Q: The target is a DUF7344 domain-containing protein from Halegenticoccus.

Target sequence: MAAENSELSGRDEVNDVSELLSNPRRQYVVEALDASDGDSVELAALVDDVRELEAADSGGVTDDRTAVALELHHVHLPKLADIGVATYDADRKRVTPDRTRVADLLRAAKEAYRLLSSDA

Starting binder: SSLKEELIEAVLKIMSDDGKNEKNKKQALQAVKRAKILFPFMTEEDLKEFAKLYEEYKKTEPGTEERYRKYDKISDFKAKFLKKKIKEYLKKLN

Here is the predicted structure of the unmutated complex.
């Protein structure tokens, strides 16, 4: 199985963390998945959760539901599936997160961001 | 450094003016905050390219495929600087 020190220990993890940090909406998707319940999540529910998280950070402002849904469907969920964070059934519009992977990646991303922010 | 500072200000203006709509202004502030972390790691040529990508993004209509694909190009550009800096940090720890 993967090495115990997977947080920032490998090139794959650095790449995955960088991919997440480079796009705030992609990070909100992972946060929403981490907070969700059950074996899988409907895209529509995930869109609402992401919009709520964005609004909380932006003083109540976020994009329209349709715009967020299109971006998650075409950009973020395919990329997250490519790095093993979740599987996305595009026909059913259901996301099945790997909850251990989600939690580990989110933790690593937050630590990396903290380090980058303090160095600036 | 004076030219670099001017380029940084130009990029910040481009990002802020994307928010002339009140809804966009607040999201633009968050984008500016996150981008400022990367500016020290960018050369003058990097800043020019970042500005170009953001200008192209701003010309697109919200809610369209072109819009989110242009934004994803900006994300890909930023990711290379994040990868470089994180790797440098890991080397310092060893």
């Amino acid at each position: 199985m993967a090495a115990e020190n997977s947080e920032l220990s490998g090139r794959d993890e650095v790449n995955d963390v960088s991919e997440l940090l480079s796009n705030p909406r992609r990070q909100y998707v992972v946060e929403a998945l981490d907070a969700s319940d059950g074996d899988s999540v409907e895209l529509a529910a995930l869109v609402d959760d992401v919009r709520e998280l964005e609004a909380a950070d932006s003083g109540g402002v976020t994009d329209d539901r349709t715009a967020v849904a299109l971006e998650l469907h075409h950009v973020h969920l395919p990329k997250l599936a490519d790095i093993g964070v979740a599987t996305y059934d595009a026909d059913r519009k259901r996301v099945t997160p790997d909850r251990t992977r989600v939690a580990d990646l989110l933790r690593a991303a937050k630590e990396a961001y903290r380090l980058l922010s303090s160095d600036a | 450094s004076s030219l670099k500072e001017e380029l940084i200000e130009a990029v910040l203006k481009i990002m802020s003016d994307d928010g002339k709509n009140e809804k966009n202004k607040k999201q633009a502030l968050q984008a500016v905050k996150r981008a400022k972390i990367l500016f020290p790691f960018m050369t003058e040529e990097d800043l020019k390219e970042f500005a170009k990508l953001y200008e192209e993004y701003k010309k697109t209509e919200p809610g369209t495929e072109e819009r989110y694909r242009k934004y994803d190009k900006i994300s890909d550009f930023k990711a290379k600087f994040l990868k470089k800096k994180i790797k440098e940090y890991l080397k310092k720890l060893n």

All structures and outcomes here come from comparing a model's predictions, not from measurement.

What do the binder mutations K23P, L47I and S75N do? K23 rests on target V61, L47 has no steady partner, and S75 hydrogen-bonds to target S22 and N23.

A: This mutant is far less likely to bind, by the model. N75 keeps its backbone bond to target S22 but loses the other two. Asparagine may fit poorly here, though the loop proline could also matter.

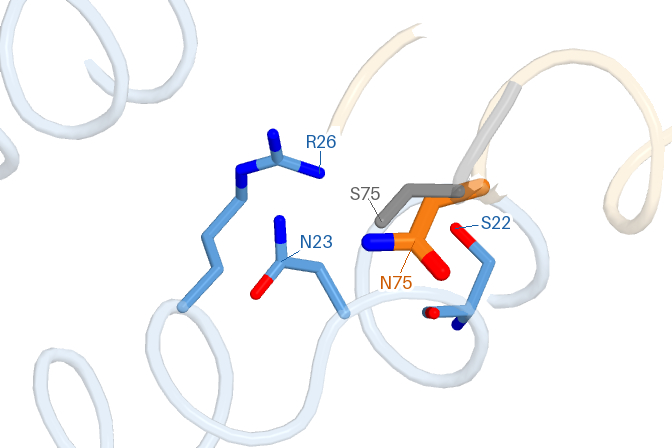
S75N beside target S22, N23 and R26, with the old side chain gray, the new one orange and target residues blue. These views use one predicted model apiece and draw its polar contacts as dashes; the text follows the consensus of the predictions, so the two can differ.

Q: What about Q30M, D76P and L82V? Q30 bonds to target D57's backbone, D76 pairs with target K79, and L82 covers target S18, L21 and S22.

A: Predicted binding is less likely than for the start. M30 and P76 have no steady contacts, and V82 misses target S22. Proline removes a salt bridge and may distort binder helix 4.

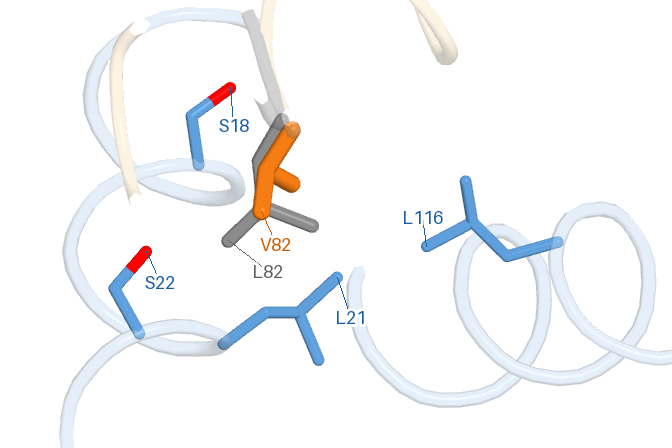
L82V beside target S18, L21, S22 and L116.

Q: And Y68F, L82I and Q89's site, through Y89Q, all in helix 4? Y68 meets target L70, E71, H74 and V75, L82 target S18, L21 and S22, and Y89 target L115 and D119.

A: The model finds this one more likely to bind, making it the running best. F68 keeps the same partners, I82 adds target L116, and Q89 retains target L115, which binder L90 now touches too. The extra hydrophobic packing may explain the gain.

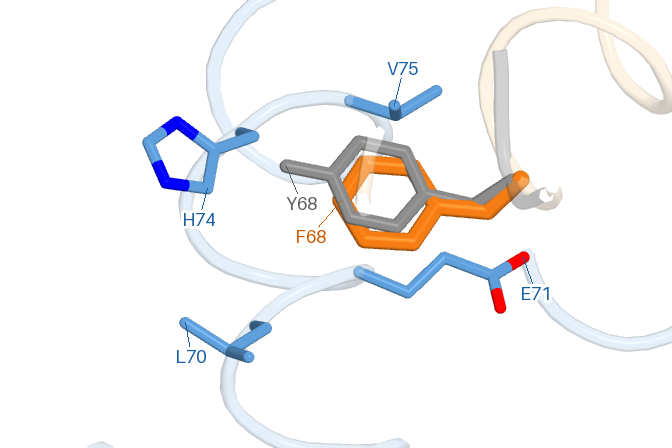
Y68F among target L70, E71, H74 and V75.

Q: On that design, how do Q30H, A79S and Q89Y fare? Q30 grazes target D57, A79 lies against target E19, and Q89 against target L115.

A: They make modelled binding less likely. H30 bonds to target Y28 and Y89 to target L115 and D119, while S79 makes only faint contact. Binder I82, I86 and L90 lose packing with target L115 or L116, perhaps outweighing the new bonds.

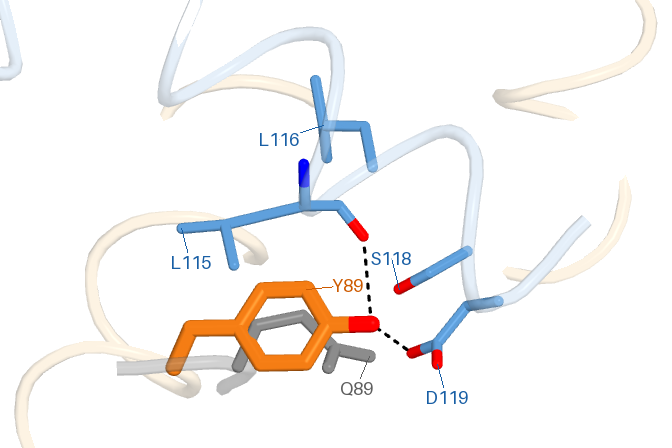
Q89Y near target L115, L116, S118 and D119.

Q: What of K23E, Y71R and S75L? K23 brushes target V61, Y71 brushes target N23 and P24, and S75 bonds to target S22 and N23.

A: Binding becomes far less likely, by the model. E23 meets target V61, and R71 pairs with target E71 but nears the positive target R25. L75 cannot make serine's side-chain bonds. Repulsion and lost bonds may both contribute.

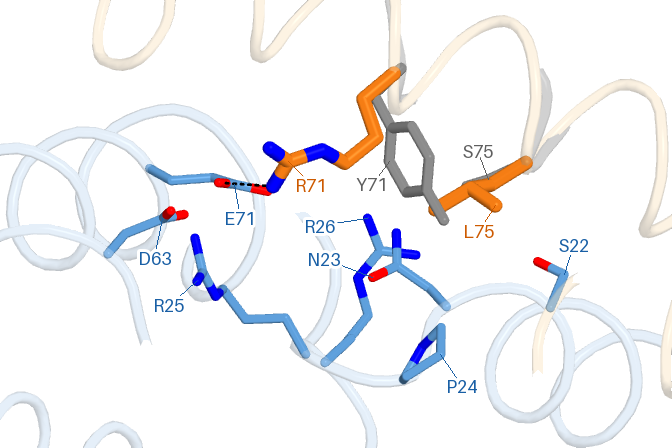
S75L and Y71R with target S22, N23, R25 and E71.

Q: And D72N, I82R and K85S? D72 forms salt bridges with target R26 and K79, I82 covers target S18, L21, S22 and L116, and K85 touches target L116.

A: The model rates this far less likely to bind and cannot place it reliably, so its contacts are unknown. Neutralizing the aspartate and pushing a charge against leucines are plausible causes.

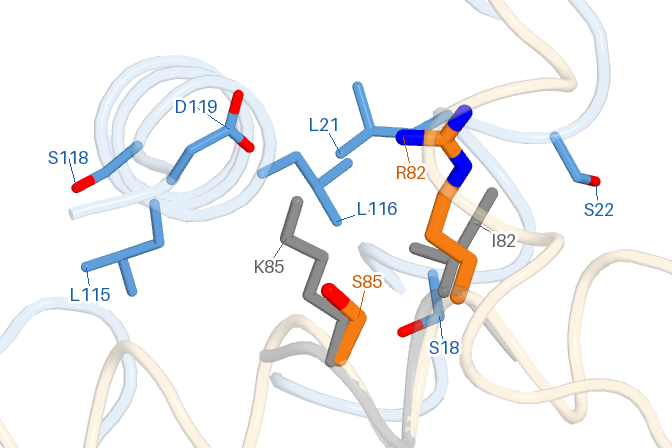
I82R and K85S laid onto the earlier design's pose, near target S18, L21, S22 and L116.

Q: How about E22P, K23I and E65L? In the loop, E22 has no steady partner and K23 skims target V61. In helix 4, E65 skims target H74.

A: This mutant is predicted more likely to bind and becomes the running best. P22 and I23 make no steady contact, but L65 settles on target L70 and H74, which probably suit a nonpolar side chain. Binder F68 shifts to target D63 and A67 while keeping target E71, and binder Q27 bonds to target E54.

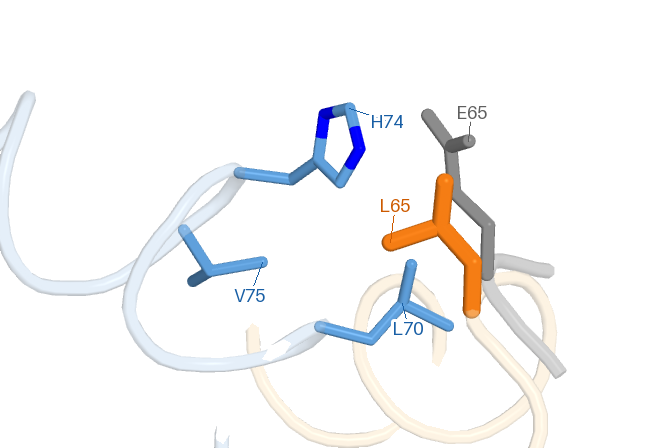
E65L beside target L70, H74 and V75.

Q: From there, what do L65I, F68L and K92Q do? L65 and F68 have those contacts, and K92 grazes target A120.

A: By the model, binding is less likely. I65 keeps only target H74, and L68 trades target D63 and A67 for target L70. Both replacements may lack the necessary reach.

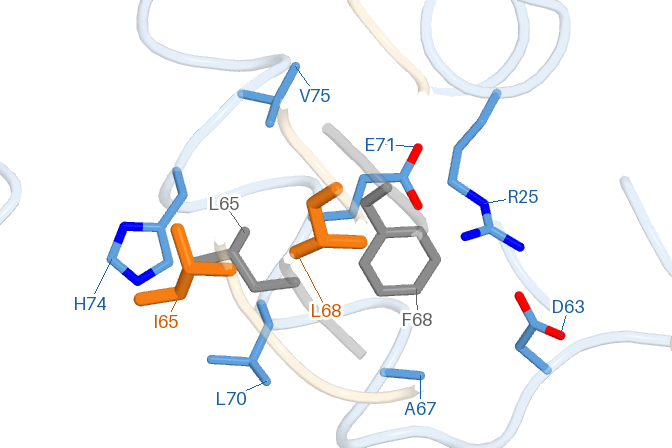
F68L and L65I with target D63, A67, L70, E71 and H74.

Q: And I37H, I82F and Q89I? I37 touches target L116, I82 spans target S18, L21, S22 and L116, and Q89 touches target L115 and bonds to target S118.

A: These leave it less likely to bind in the prediction. H37 adds target A120 and I89 adds target L116 and D119, but the bond to target S118 goes. F82 loses target L116, suggesting a ring fits less well there.

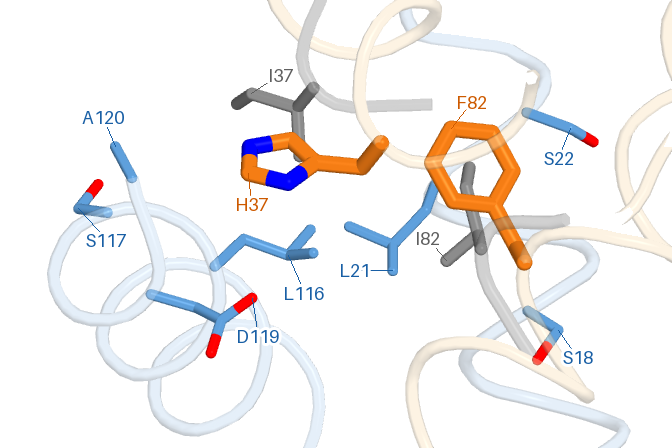
I82F and I37H near target S18, L21, S22, L116 and A120.

Q: What about I37N, K85I and Q89N? I37 and K85 lean on target L116, and Q89 reaches target L115 and S118.

A: The model judges binding less likely. I85 keeps target L116, but N37 hardly reaches it, and N89 loses the bond to target S118. Asparagine may be too polar at 37 and too short at 89.

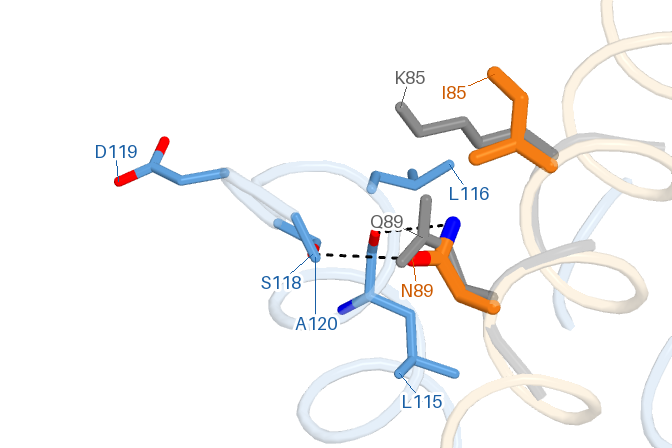
Q89N and K85I beside target L115, L116 and S118.

Q: How do K26R, K85F and L93A compare? K26 lies along target D57 and S58, bonding to the former's backbone. K85 touches target L116, and L93 grazes target L115.

A: Less likely to bind, the model says. R26 loses the hydrogen bond, and A93 has no steady partner. F85 covers target L115 and L116, possibly displacing binder I82, which leaves the latter.

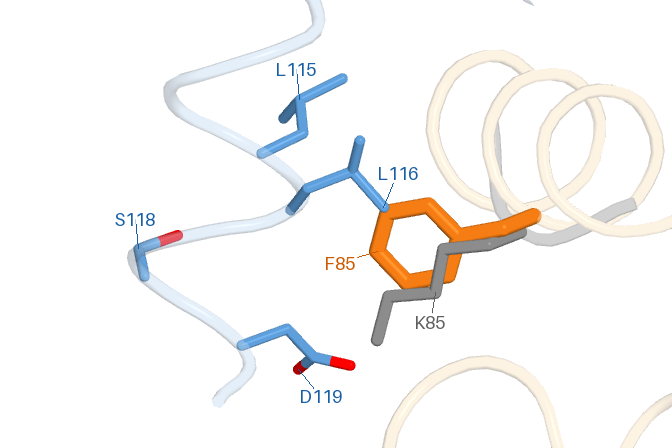
K85F near target L115, L116, S118 and D119.

Q: And P22Y, L65M and K85W? P22 has no steady contact, L65 meets target L70 and H74, and K85 meets target L116.

A: Predicted binding is far less likely. Y22 stays free, M65 keeps the same partners, and W85 adds target A112, L115 and D119. Binder I82 again loses target L116, but the contacts don't explain so large a drop.

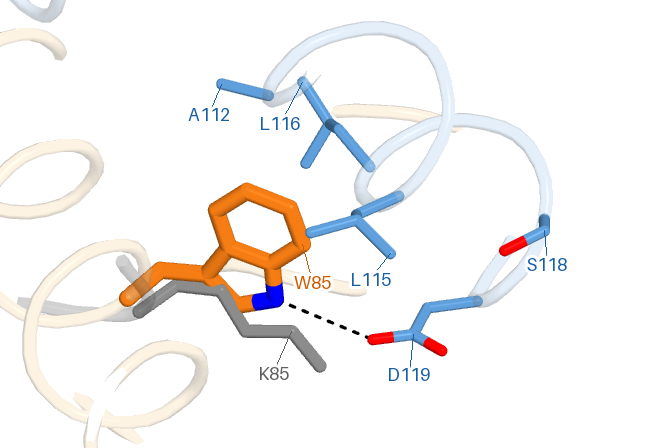
K85W among target A112, L115, L116 and D119.

Q: What happens with R34A, F68T and Q89F? R34 bonds to target L21's backbone, F68 covers target D63, A67 and E71, and Q89 reaches target L115 and S118.

A: The mutant is less likely to bind, by the model. A34 loses contact, T68 touches target E71 and V75, and F89 keeps only target L115. Lost hydrogen bonds and the missing ring at 68 probably share the cost.

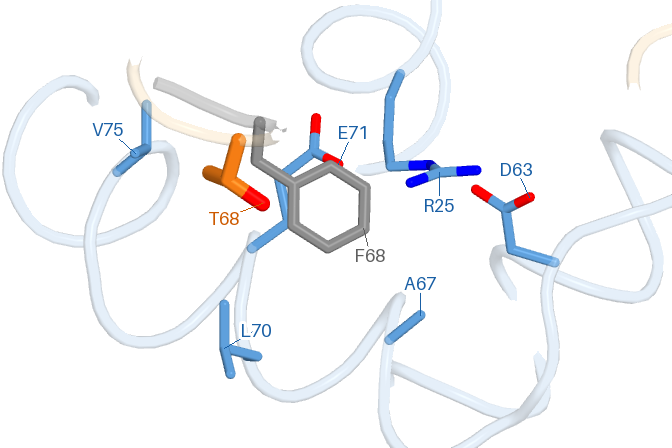
F68T with target D63, A67, E71 and V75.

Q: And D17E, R69E and I82L? D17 is a loop residue without a steady partner, R69 brushes target H74 and V75, and I82 spans target S18, L21, S22 and L116.

A: Modelled binding comes out less likely, although these positions' contacts hardly change. Binder Q27 and Q89 lose their bonds to target E54 and S118, so the effect may be indirect.

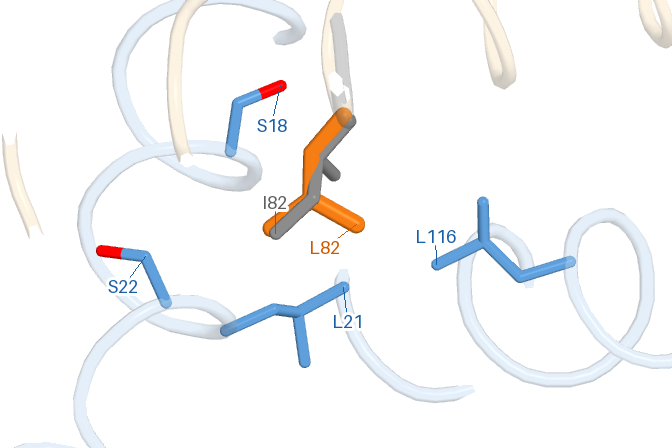
I82L beside target S18, L21, S22 and L116.

Q: What of S75A, D76F and I82V? S75 bonds to target S22 and N23, D76 pairs with target K79, and I82 has those same partners.

A: The model finds it about as likely to bind, and the running best stays. A75 still touches target S22 and N23, F76 meets target E19, and V82 keeps target S18 and L116. New packing may offset the lost polar bonds, and smallness may matter more than a hydroxyl at 75.

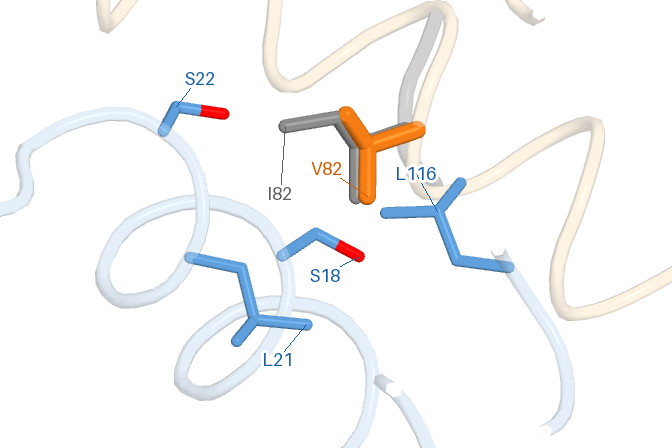
I82V beside target S18, L21, S22 and L116.

Q: How about I82L with Q89D and L90V? I82 sits as before, Q89 reaches target L115 and S118, and L90 touches target L8 and L115.

A: Together they make binding less likely in the model. L82 loses target S22, D89 target S118, and V90 target L115. The shorter side chains at 89 and 90 may not span the gap.

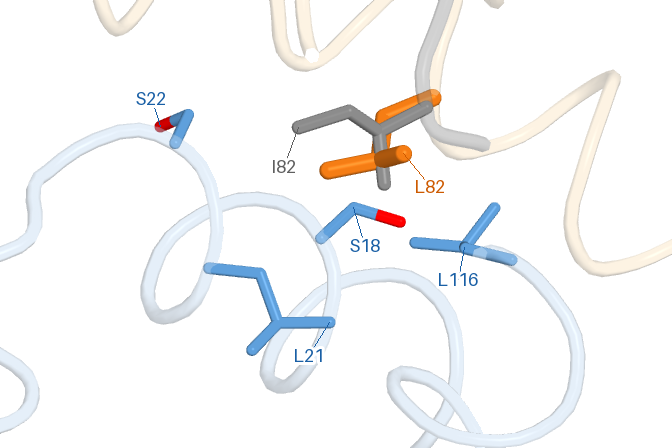
I82L with target S18, L21, S22 and L116.

Q: And I82L with N24K and F68Y? Loop residue N24 bonds to target G60's backbone and touches target T62, while F68 covers target D63, A67 and E71.

A: This is predicted less likely to bind, even though K24 forms a salt bridge and Y68 a hydrogen bond with target D63. Those may not repay losing the loop's old contacts and position 82's contact with target S22.

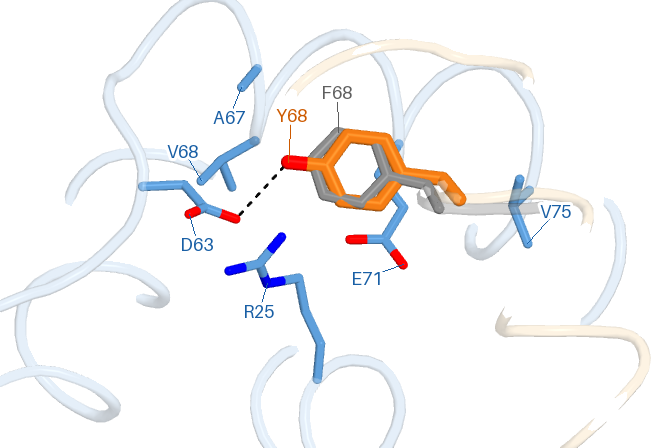
F68Y near target D63, A67 and E71.

Q: What do Q27T, Q30L and K83Q do? Q27 bonds to target E54, Q30 skims target D57 and S58, and K83 bonds to target N15 and S18.

A: They lower the modelled likelihood of binding. T27 and L30 have no steady contacts, and Q83 touches target N15 without bonding to it. These sites may need longer polar side chains.

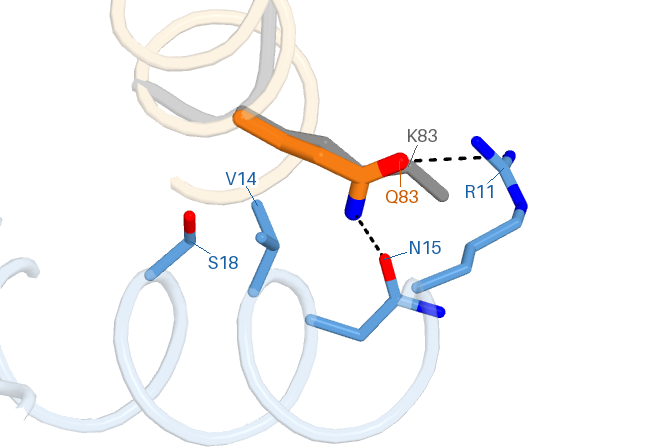
K83Q beside target R11, V14, N15 and S18.

Q: And K26L, Y71F and I86F? K26 bonds to target D57's backbone, Y71 grazes target N23 and P24, and I86 rests on target V14 and A112.

A: By the model, this mutant is far less likely to bind. L26 loses the bond, F71 meets target N23, and F86 adds target V17. The lost bond or crowding at 86 could contribute, but neither is isolated.

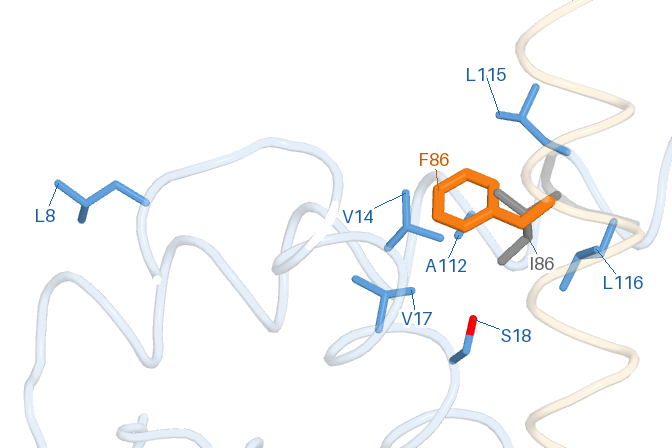
I86F among target V14, V17, A112 and L116.

Q: Which design is best overall?

A: The one carrying E22P, K23I, E65L, Y68F, L82I and Y89Q. The model finds it far more likely to bind than the start and is confident of its interface.

Final binder: SSLKEELIEAVLKIMSDDGKNPINKKQALQAVKRAKILFPFMTEEDLKEFAKLYEEYKKTEPGTLERFRKYDKISDFKAKFIKKKIKEQLKKLN

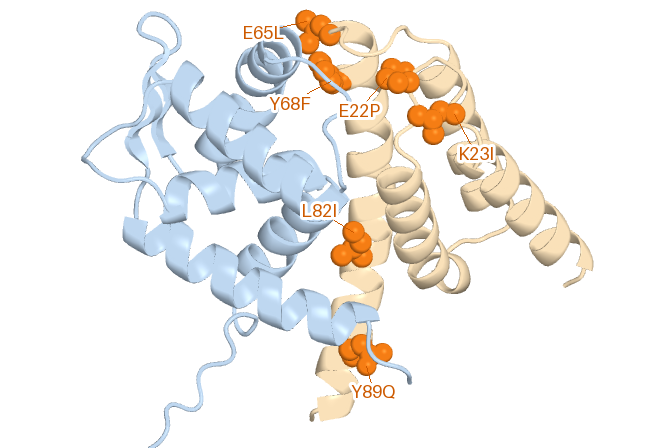
The final complex, with the target pale blue, the binder pale orange and side chains that differ from the start as orange spheres.

Q: What does this target want from a binder?

A: The mutations come in groups, so individual preferences are inferences. The predictions favor hydrophobic packing along binder helix 4: leucine at 65 against target L70 and H74, phenylalanine at 68 against target D63, A67 and E71, and I82, I86 and L90 over target L8, V14, L21, A112, L115 and L116. Position 82 seems to suit a beta-branched residue that reaches target L116, which binder I37 also touches.

They also favor a small residue at 75, aspartate at 72 facing target R26 and K79, and hydrogen bonds from binder N24, K26, Q27, R34, K83 and Q89. They disfavor designs with larger residues at 75, proline at 76, arginine at 82, or aromatic rings at 82, 85, 86 or 89, even when those rings add contacts.